# Fitting a Nanobody to an Anti-Sigma Factor Antagonist

Our starting design is a nanobody set against a largely helical, hydrophobic patch on an anti-sigma factor antagonist from Pseudonocardia.

Target sequence: MSTPPDLLRIESSIEGRSPCITLHGELDHRTAPVLEEHVRRALDTAHPHLVFDVRLLVFCDSAGLSVLIGAYRRATRHGGTVVLRGLHPSLQRVLRLTGVEALFTIHPTRESDEVLDALGGHGEPA

Starting nanobody: QVQLQESGGGLVQAGGSLRLSCAASGSSFSNLFMGWYRQAPGKQREFVAISYKDFPFEAGSVKGRFTISRDNAKNTVYLQMNSLEPEDTAVYYCNVFKGITLYWGQGTQVTVSA

Folding the sequences together gives this model.
Amino acid sequence: MSTPPDLLRIESSIEGRSPCITLHGELDHRTAPVLEEHVRRALDTAHPHLVFDVRLLVFCDSAGLSVLIGAYRRATRHGGTVVLRGLHPSLQRVLRLTGVEALFTIHPTRESDEVLDALGGHGEPA
Amino acid sequence: QVQLQESGGGLVQAGGSLRLSCAASGSSFSNLFMGWYRQAPGKQREFVAISYKDFPFEAGSVKGRFTISRDNAKNTVYLQMNSLEPEDTAVYYCNVFKGITLYWGQGTQVTVSA
């Protein structure tokens, strides 16, 4: 299987000292394996603190949620954390209903004016 | 469609143990999130534990006392509750998250007396 670019695009970068994984599109059973690989690569460093920028993540089902939970478990096993930044309110409600909201640090979509979502790490000052 | 039935609740003295069961009916459950929540009178529903495949996770508030497990052949998830305290008194609800839908059981009462 290959993931078509219009289903899920994943960009990895460094923000300060933390890996940042930016998601554009739909996270489900077809795209979850690609994200899982990006998470594995990010946690192969000594930086067990992950940021997921999810402003443009418009769909997440139980398969997608399993990858995020896996990321949480891997990060916290090494003493780290996982941040979900820009989470759409409807997805945040699903996280609350399933109990997994408590696993993550969640930053709302609107408070930071995240239209400058190209905060991909190097040279990110825009 | 998923239908859930909790059982195993009851009255127990502080320090005691209970094992809750949640039997699911409908289609196959091998790749479903199955979990437990509880709601004490006058309080918000609170996450207790979740199981997905071989990844159990219990909330910090029940750390070391509660253990979630599952038996996929019986389509059943369990919550082993040890060292119960009066503060654990609540209705315990089983849930399943499948696709984008969250299914709830009717709940089972757990009452822990001092």

Residues are numbered sequentially along each chain, not by an antibody scheme. The binder's Phe33 in CDR1 and its CDR2 aromatics, Tyr52 and Phe55, lie along the target helix running from Ser62 to Arg73. In CDR3, Phe97 bridges that helix and the target's Val94 and Thr98. The binder's framework joins in, with Tyr37 hydrogen bonding to the target backbone from Arg96 to Gly99.

Every structure and binding effect here is a model's prediction, and none has been measured. Each trial makes swaps in the template, the best design so far, and is compared with it.

## Trial 1

Problem: What does P56T + I100S, in CDR2 and CDR3, do to the starting design?

Solution: Predicted binding is essentially unchanged, so the template stays. Binder position 56 makes no lasting contact as proline or threonine. The smaller Ser100 still touches the target's Phe59 but no longer reaches Asp61. New hydrogen bonds, from binder Tyr52 to target Ser66 and binder Asn95 to the target's Leu97 backbone, may offset that loss.

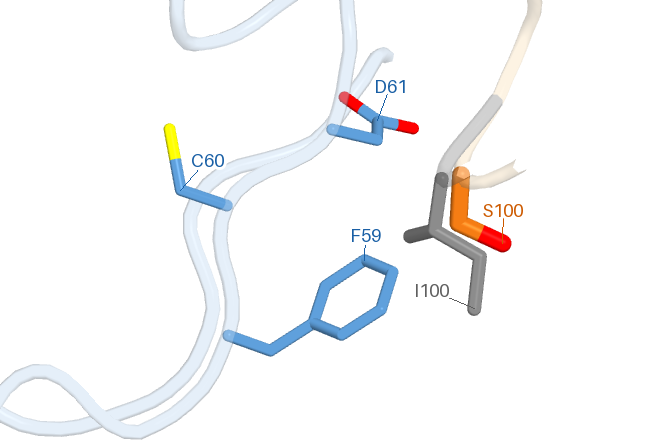
I100S beside target Phe59, Cys60 and Asp61, with the old side chain gray, the new one orange and the target's residues blue. Here and below, any dashes link polar atoms that lie close in one sampled model; the text goes by what most predictions agree on, which may be fewer bonds.

## Trial 2

Problem: How does CDR2 respond to Y52N + F57W?

Solution: With a large predicted loss. In the template, Tyr52 rests against the target's Ser66 and Phe57 against its Leu103, but the variant cannot be placed reliably. Asparagine may offer too little surface, or tryptophan too much bulk.

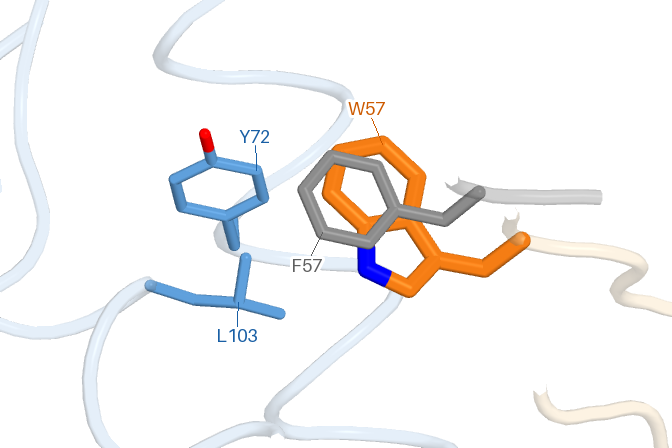
F57W with target Tyr72 and Leu103.

## Trial 3

Problem: What happens with F33Y + F55H, in CDR1 and CDR2?

Solution: Predicted binding is sharply reduced. The binder's Phe33 normally covers target Ser62, Leu65, Ser66 and Ile69, while Phe55 lies against target Arg73. Both swaps make a ring more polar, which may suit this helix poorly, though the variant's position is too uncertain to tell.

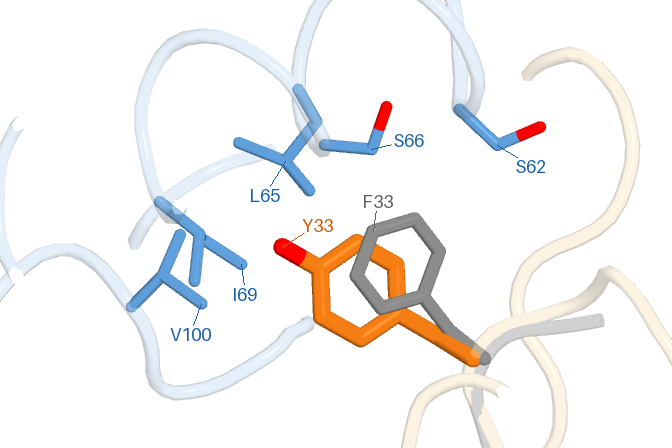
F33Y, laid onto the earlier design's pose, with target Ser62, Leu65, Ser66 and Ile69.

## Trial 4

Problem: How does S28N + L102F, in CDR1 and CDR3, compare?

Solution: Predicted binding is improved, and this becomes the template. Where Leu102 touched only the target's Leu97, Phe102 also reaches Thr98. The binder's Tyr37 settles against target Leu97 while giving up its hydrogen bond to the Arg96 backbone. Binder position 28 has no steady contact either way, so the broader ring is the likelier cause, although it is not tested alone.

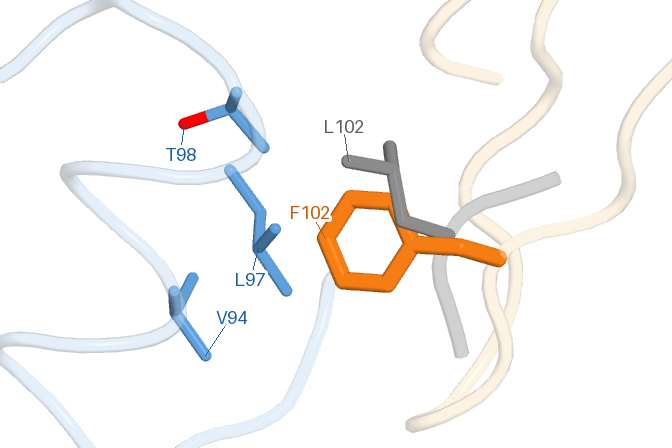
L102F with target Val94, Leu97 and Thr98.

## Trial 5

Problem: What comes of F33A + G99F, in CDR1 and CDR3?

Solution: The variant is expected to be a much weaker binder, and it has no trustworthy placement. Alanine removes the ring covering the target's Leu65 and Ile69. The binder's Gly99 hydrogen bonds through its backbone to target Ser62, including to that residue's own backbone. So close an approach may leave no room for a side chain.

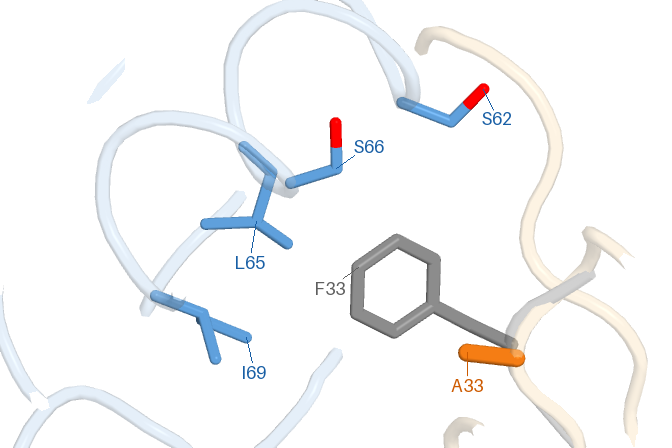
F33A, laid onto the earlier design's pose, with target Ser62, Leu65, Ser66 and Ile69.

## Trial 6

Problem: What does P56T + I100S do in the current template?

Solution: This time it brings a predicted gain, and both swaps are carried forward. As before, the binder's Thr56 makes no steady contact, and Ser100 keeps target Phe59 while losing Asp61. These contacts do not explain the gain. The same pair was neutral before S28N + L102F, so its effect may depend on the background.

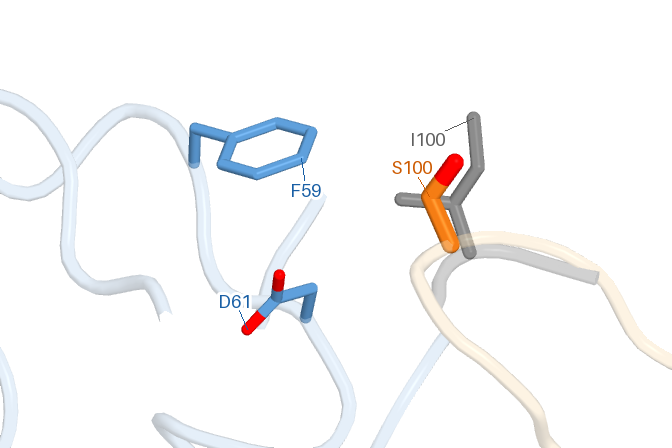
I100S with target Phe59 and Asp61.

## Trial 7

Problem: How does F33Y + F55W, in CDR1 and CDR2, fare?

Solution: It ranks far lower, and the model cannot settle on an arrangement. In this template, Phe55 nestles among the target's Ile69, Arg73 and Leu103, where tryptophan may be too large. Tyrosine again adds a hydroxyl to the binder ring over target Leu65 and Ile69. Both F33Y variants do badly, but each carries a swap at binder position 55 too.

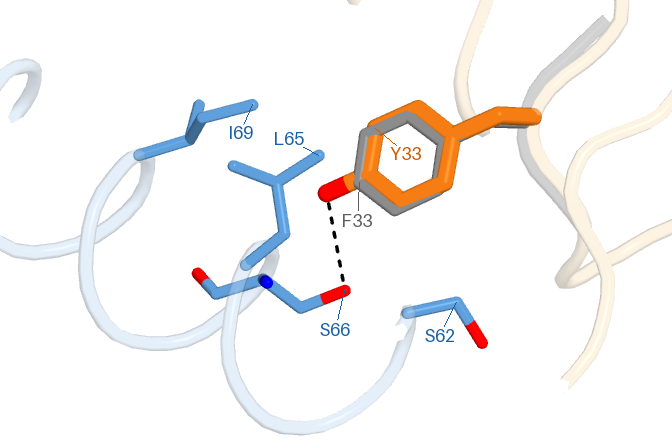
F33Y with target Ser62, Leu65, Ser66 and Ile69.

## Trial 8

Problem: What is the effect of the neighboring CDR2 swaps D54R + F55L?

Solution: They are expected to hurt badly, and no dependable complex emerges. The template's Asp54 forms a salt bridge with target Arg73, so arginine would turn attraction into likely repulsion. Leucine also lacks the flat face that the binder's Phe55 presents to the same arginine.

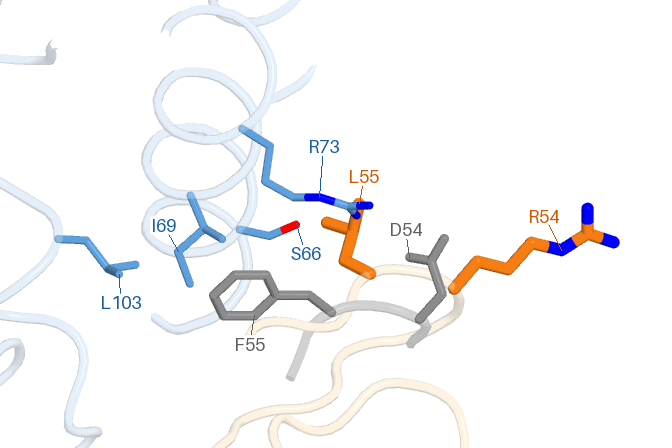
D54R + F55L with target Ser66, Ile69, Arg73 and Leu103.

## Trial 9

Problem: Where does F97M + F102P, both in CDR3, leave the design?

Solution: Predicted binding falls steeply. The template's Phe97 touches target Asp61, Ser62, Leu65, Val94 and Thr98, and its Phe102 covers Leu97 and Thr98. The variant's placement is unclear, but flexible methionine may fill the space less well, and proline could distort the loop.

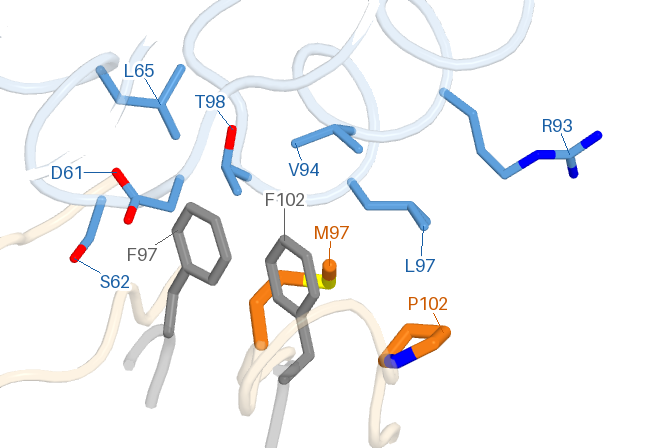
F97M + F102P with target Asp61, Ser62, Leu65, Val94, Leu97 and Thr98.

## Trial 10

Problem: What about F97Y + F102I at the same CDR3 positions?

Solution: The result is a large predicted loss. Yet both new residues keep their predecessors' contacts, and Tyr97 adds a hydrogen bond to the target's Cys60 backbone. The binder's Tyr37 also gains one, to the target's Gly99 backbone. Binder Phe47 and Ile50 do lose touch with target Thr98, hinting at a shifted fit, but the contacts hardly explain so large a drop. Extra hydrogen bonds do not guarantee a higher rank.

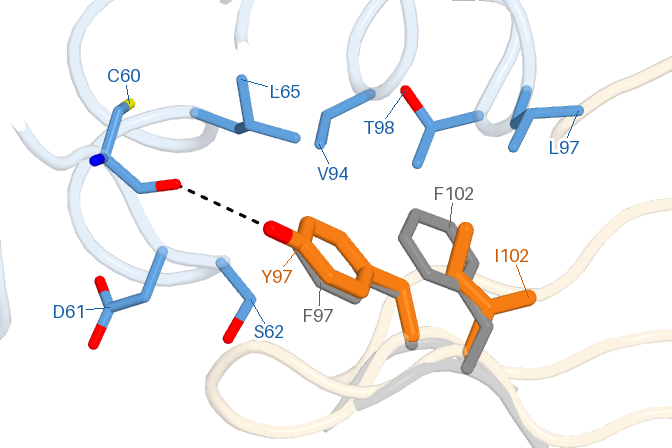
F97Y + F102I with target Cys60, Leu65, Val94, Leu97 and Thr98.

## Trial 11

Problem: How does F55L + F97W, in CDR2 and CDR3, turn out?

Solution: Predicted binding is greatly reduced, with no reliable placement. Leucine takes away the ring beside the target's Ile69, Arg73 and Leu103, while tryptophan may crowd the space by its Leu65 and Val94. Either swap could be responsible.

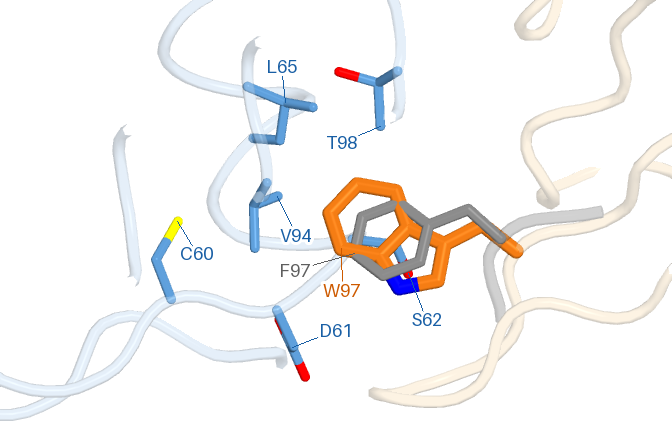
F97W with target Asp61, Ser62, Leu65, Val94 and Thr98.

## Trial 12

Problem: What does K98Y + S100D do in CDR3?

Solution: The pair is expected to help, and it joins the template. Tyr98 only grazes the target's Ser62, as lysine did, and Asp100 keeps serine's contact with target Phe59. Elsewhere, the binder's Tyr37 gains a hydrogen bond to the target's Thr98 backbone. With direct contacts so similar, the benefit may come from the loop's shape or its more negative charge.

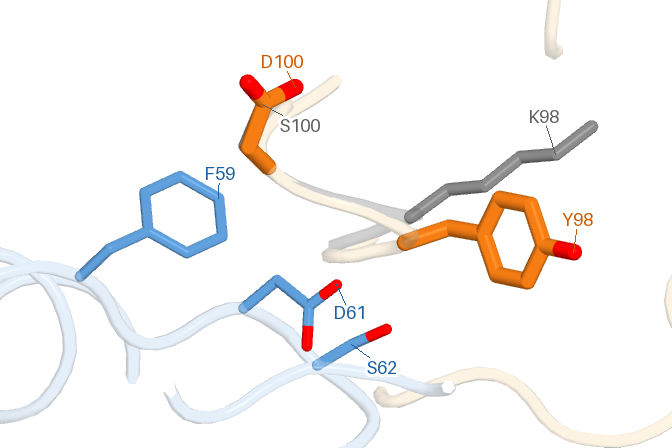
K98Y + S100D with target Phe59, Asp61 and Ser62.

## Trial 13

Problem: How does CDR3 take F97H + G99R?

Solution: The variant ranks far below the template and cannot be positioned with confidence. Histidine puts a smaller, polar ring where phenylalanine met the target's Leu65 and Val94. Arginine adds a long side chain where the binder backbone hugs target Ser62, plausibly disrupting those hydrogen bonds.

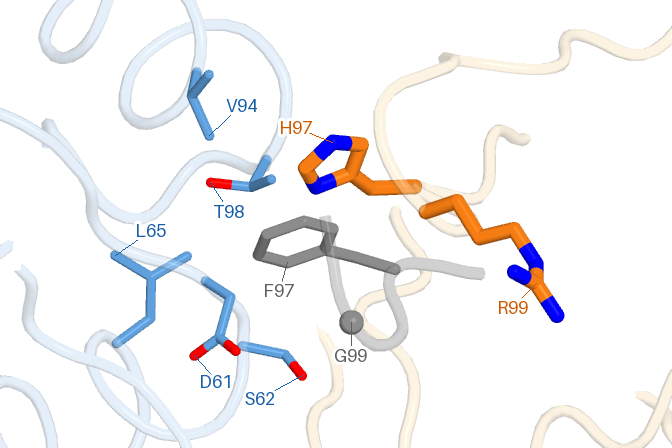
F97H + G99R with target Asp61, Ser62, Leu65, Val94 and Thr98.

## Trial 14

Problem: What follows from F33V + F102Y, in CDR1 and CDR3?

Solution: A much weaker binder is expected, and its docking is uncertain. Valine probably cannot span the target's Ser62 to Ile69 as Phe33 does. The template's Phe102 now touches target Arg93 as well as Leu97 and Thr98. Tyrosine keeps that ring, so its hydroxyl may be unwelcome, or the loss may lie with valine.

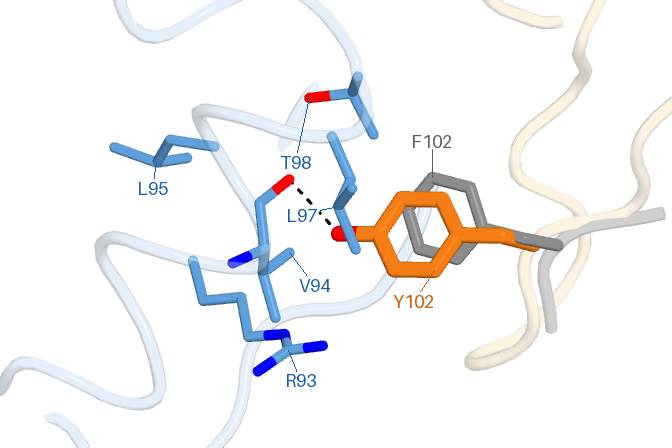
F102Y with target Arg93, Val94, Leu97 and Thr98.

## Trial 15

Problem: How does F55Y + G99N, in CDR2 and CDR3, rank?

Solution: Far lower, with no clear binding geometry. The template's Phe55 sits among target Ile69, Tyr72, Arg73 and Leu103, a largely nonpolar setting that may disfavor a hydroxyl. Even asparagine's modest side chain may also obstruct the binder's approach to target Ser62.

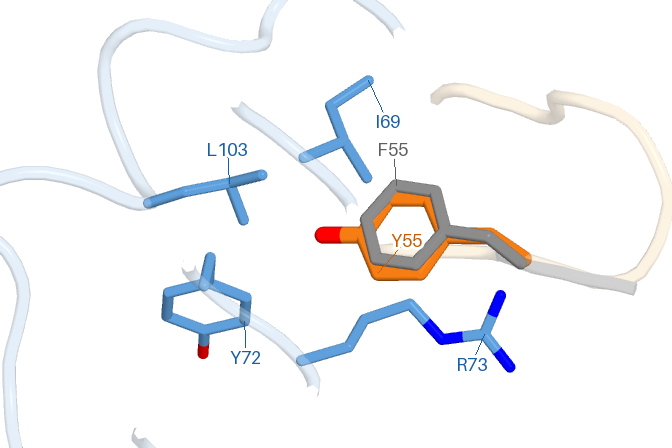
F55Y with target Ile69, Tyr72, Arg73 and Leu103.

## Trial 16

Problem: What happens with G99E + F102L in CDR3?

Solution: Predicted binding drops sharply, so the template stays. Glu99 loses glycine's hydrogen bonds to target Ser62 and finds no steady partner, perhaps repelled by the target's nearby Asp61. Leu102 keeps target Leu97 but loses Arg93 and Thr98. The wider interface shifts too: binder Phe33 trades target Ser66 for Val100, and binder Tyr37 moves a hydrogen bond from the target's Thr98 backbone to that of Arg96.

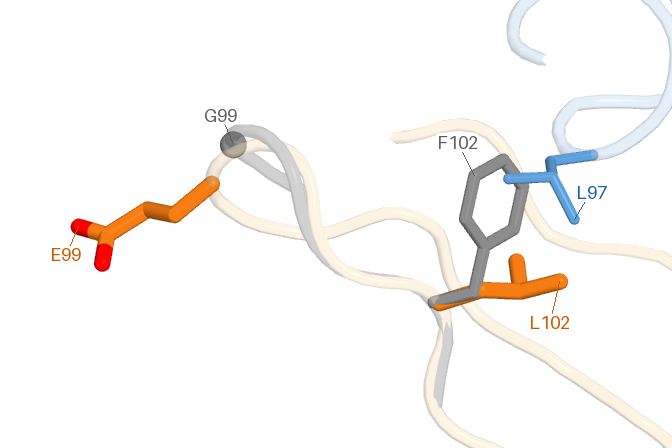
G99E + F102L, with the old binder laid onto the new pose and target Leu97 drawn.

## What the target wants

The best design is the template from trial 12. It carries S28N + P56T + K98Y + I100D + L102F, ranks far above the start, and has a confidently predicted interface.

Final nanobody: QVQLQESGGGLVQAGGSLRLSCAASGSNFSNLFMGWYRQAPGKQREFVAISYKDFTFEAGSVKGRFTISRDNAKNTVYLQMNSLEPEDTAVYYCNVFYGDTFYWGQGTQVTVSA

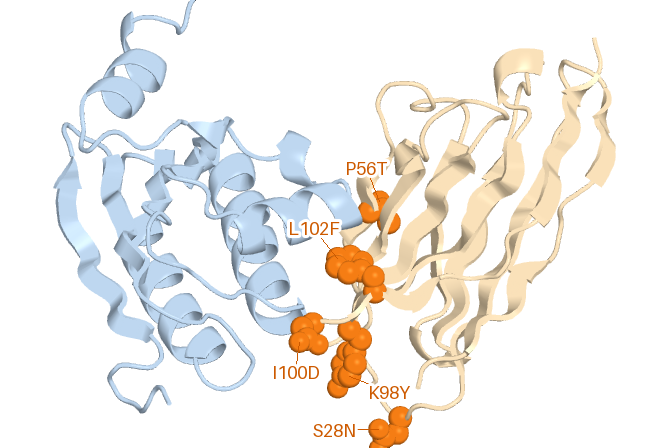
The whole final complex, with the target pale blue, the binder pale orange and the side chains that differ from the start as orange spheres.

Because the swaps come in pairs, preferences at single positions are inferences. The predictions favor a set of phenylalanines on the binder: Phe33 over the target's Leu65 and Ile69, Phe55 between its Ile69 and Leu103, Phe97 against its Leu65 and Val94, and Phe102 on its Leu97 and Thr98. Once these are in place, every variant that replaces one ranks far lower, even with tyrosine.

They also favor glycine at binder position 99 for a close backbone approach to target Ser62, and an acidic residue at 54 opposite target Arg73. Binder Tyr52 and Phe57 are best kept aromatic as they stand, along with the framework's Tyr37, Phe47 and Ile50 around target Thr98.

The modelled room for change lies at the margins: binder positions 28, 56 and 98, which make little or no contact, and 100, which accepts a small polar or acidic residue. The changes to avoid are resizing the central rings, making them more polar, putting a positive charge opposite target Arg73, and adding a side chain at the binder's Gly99.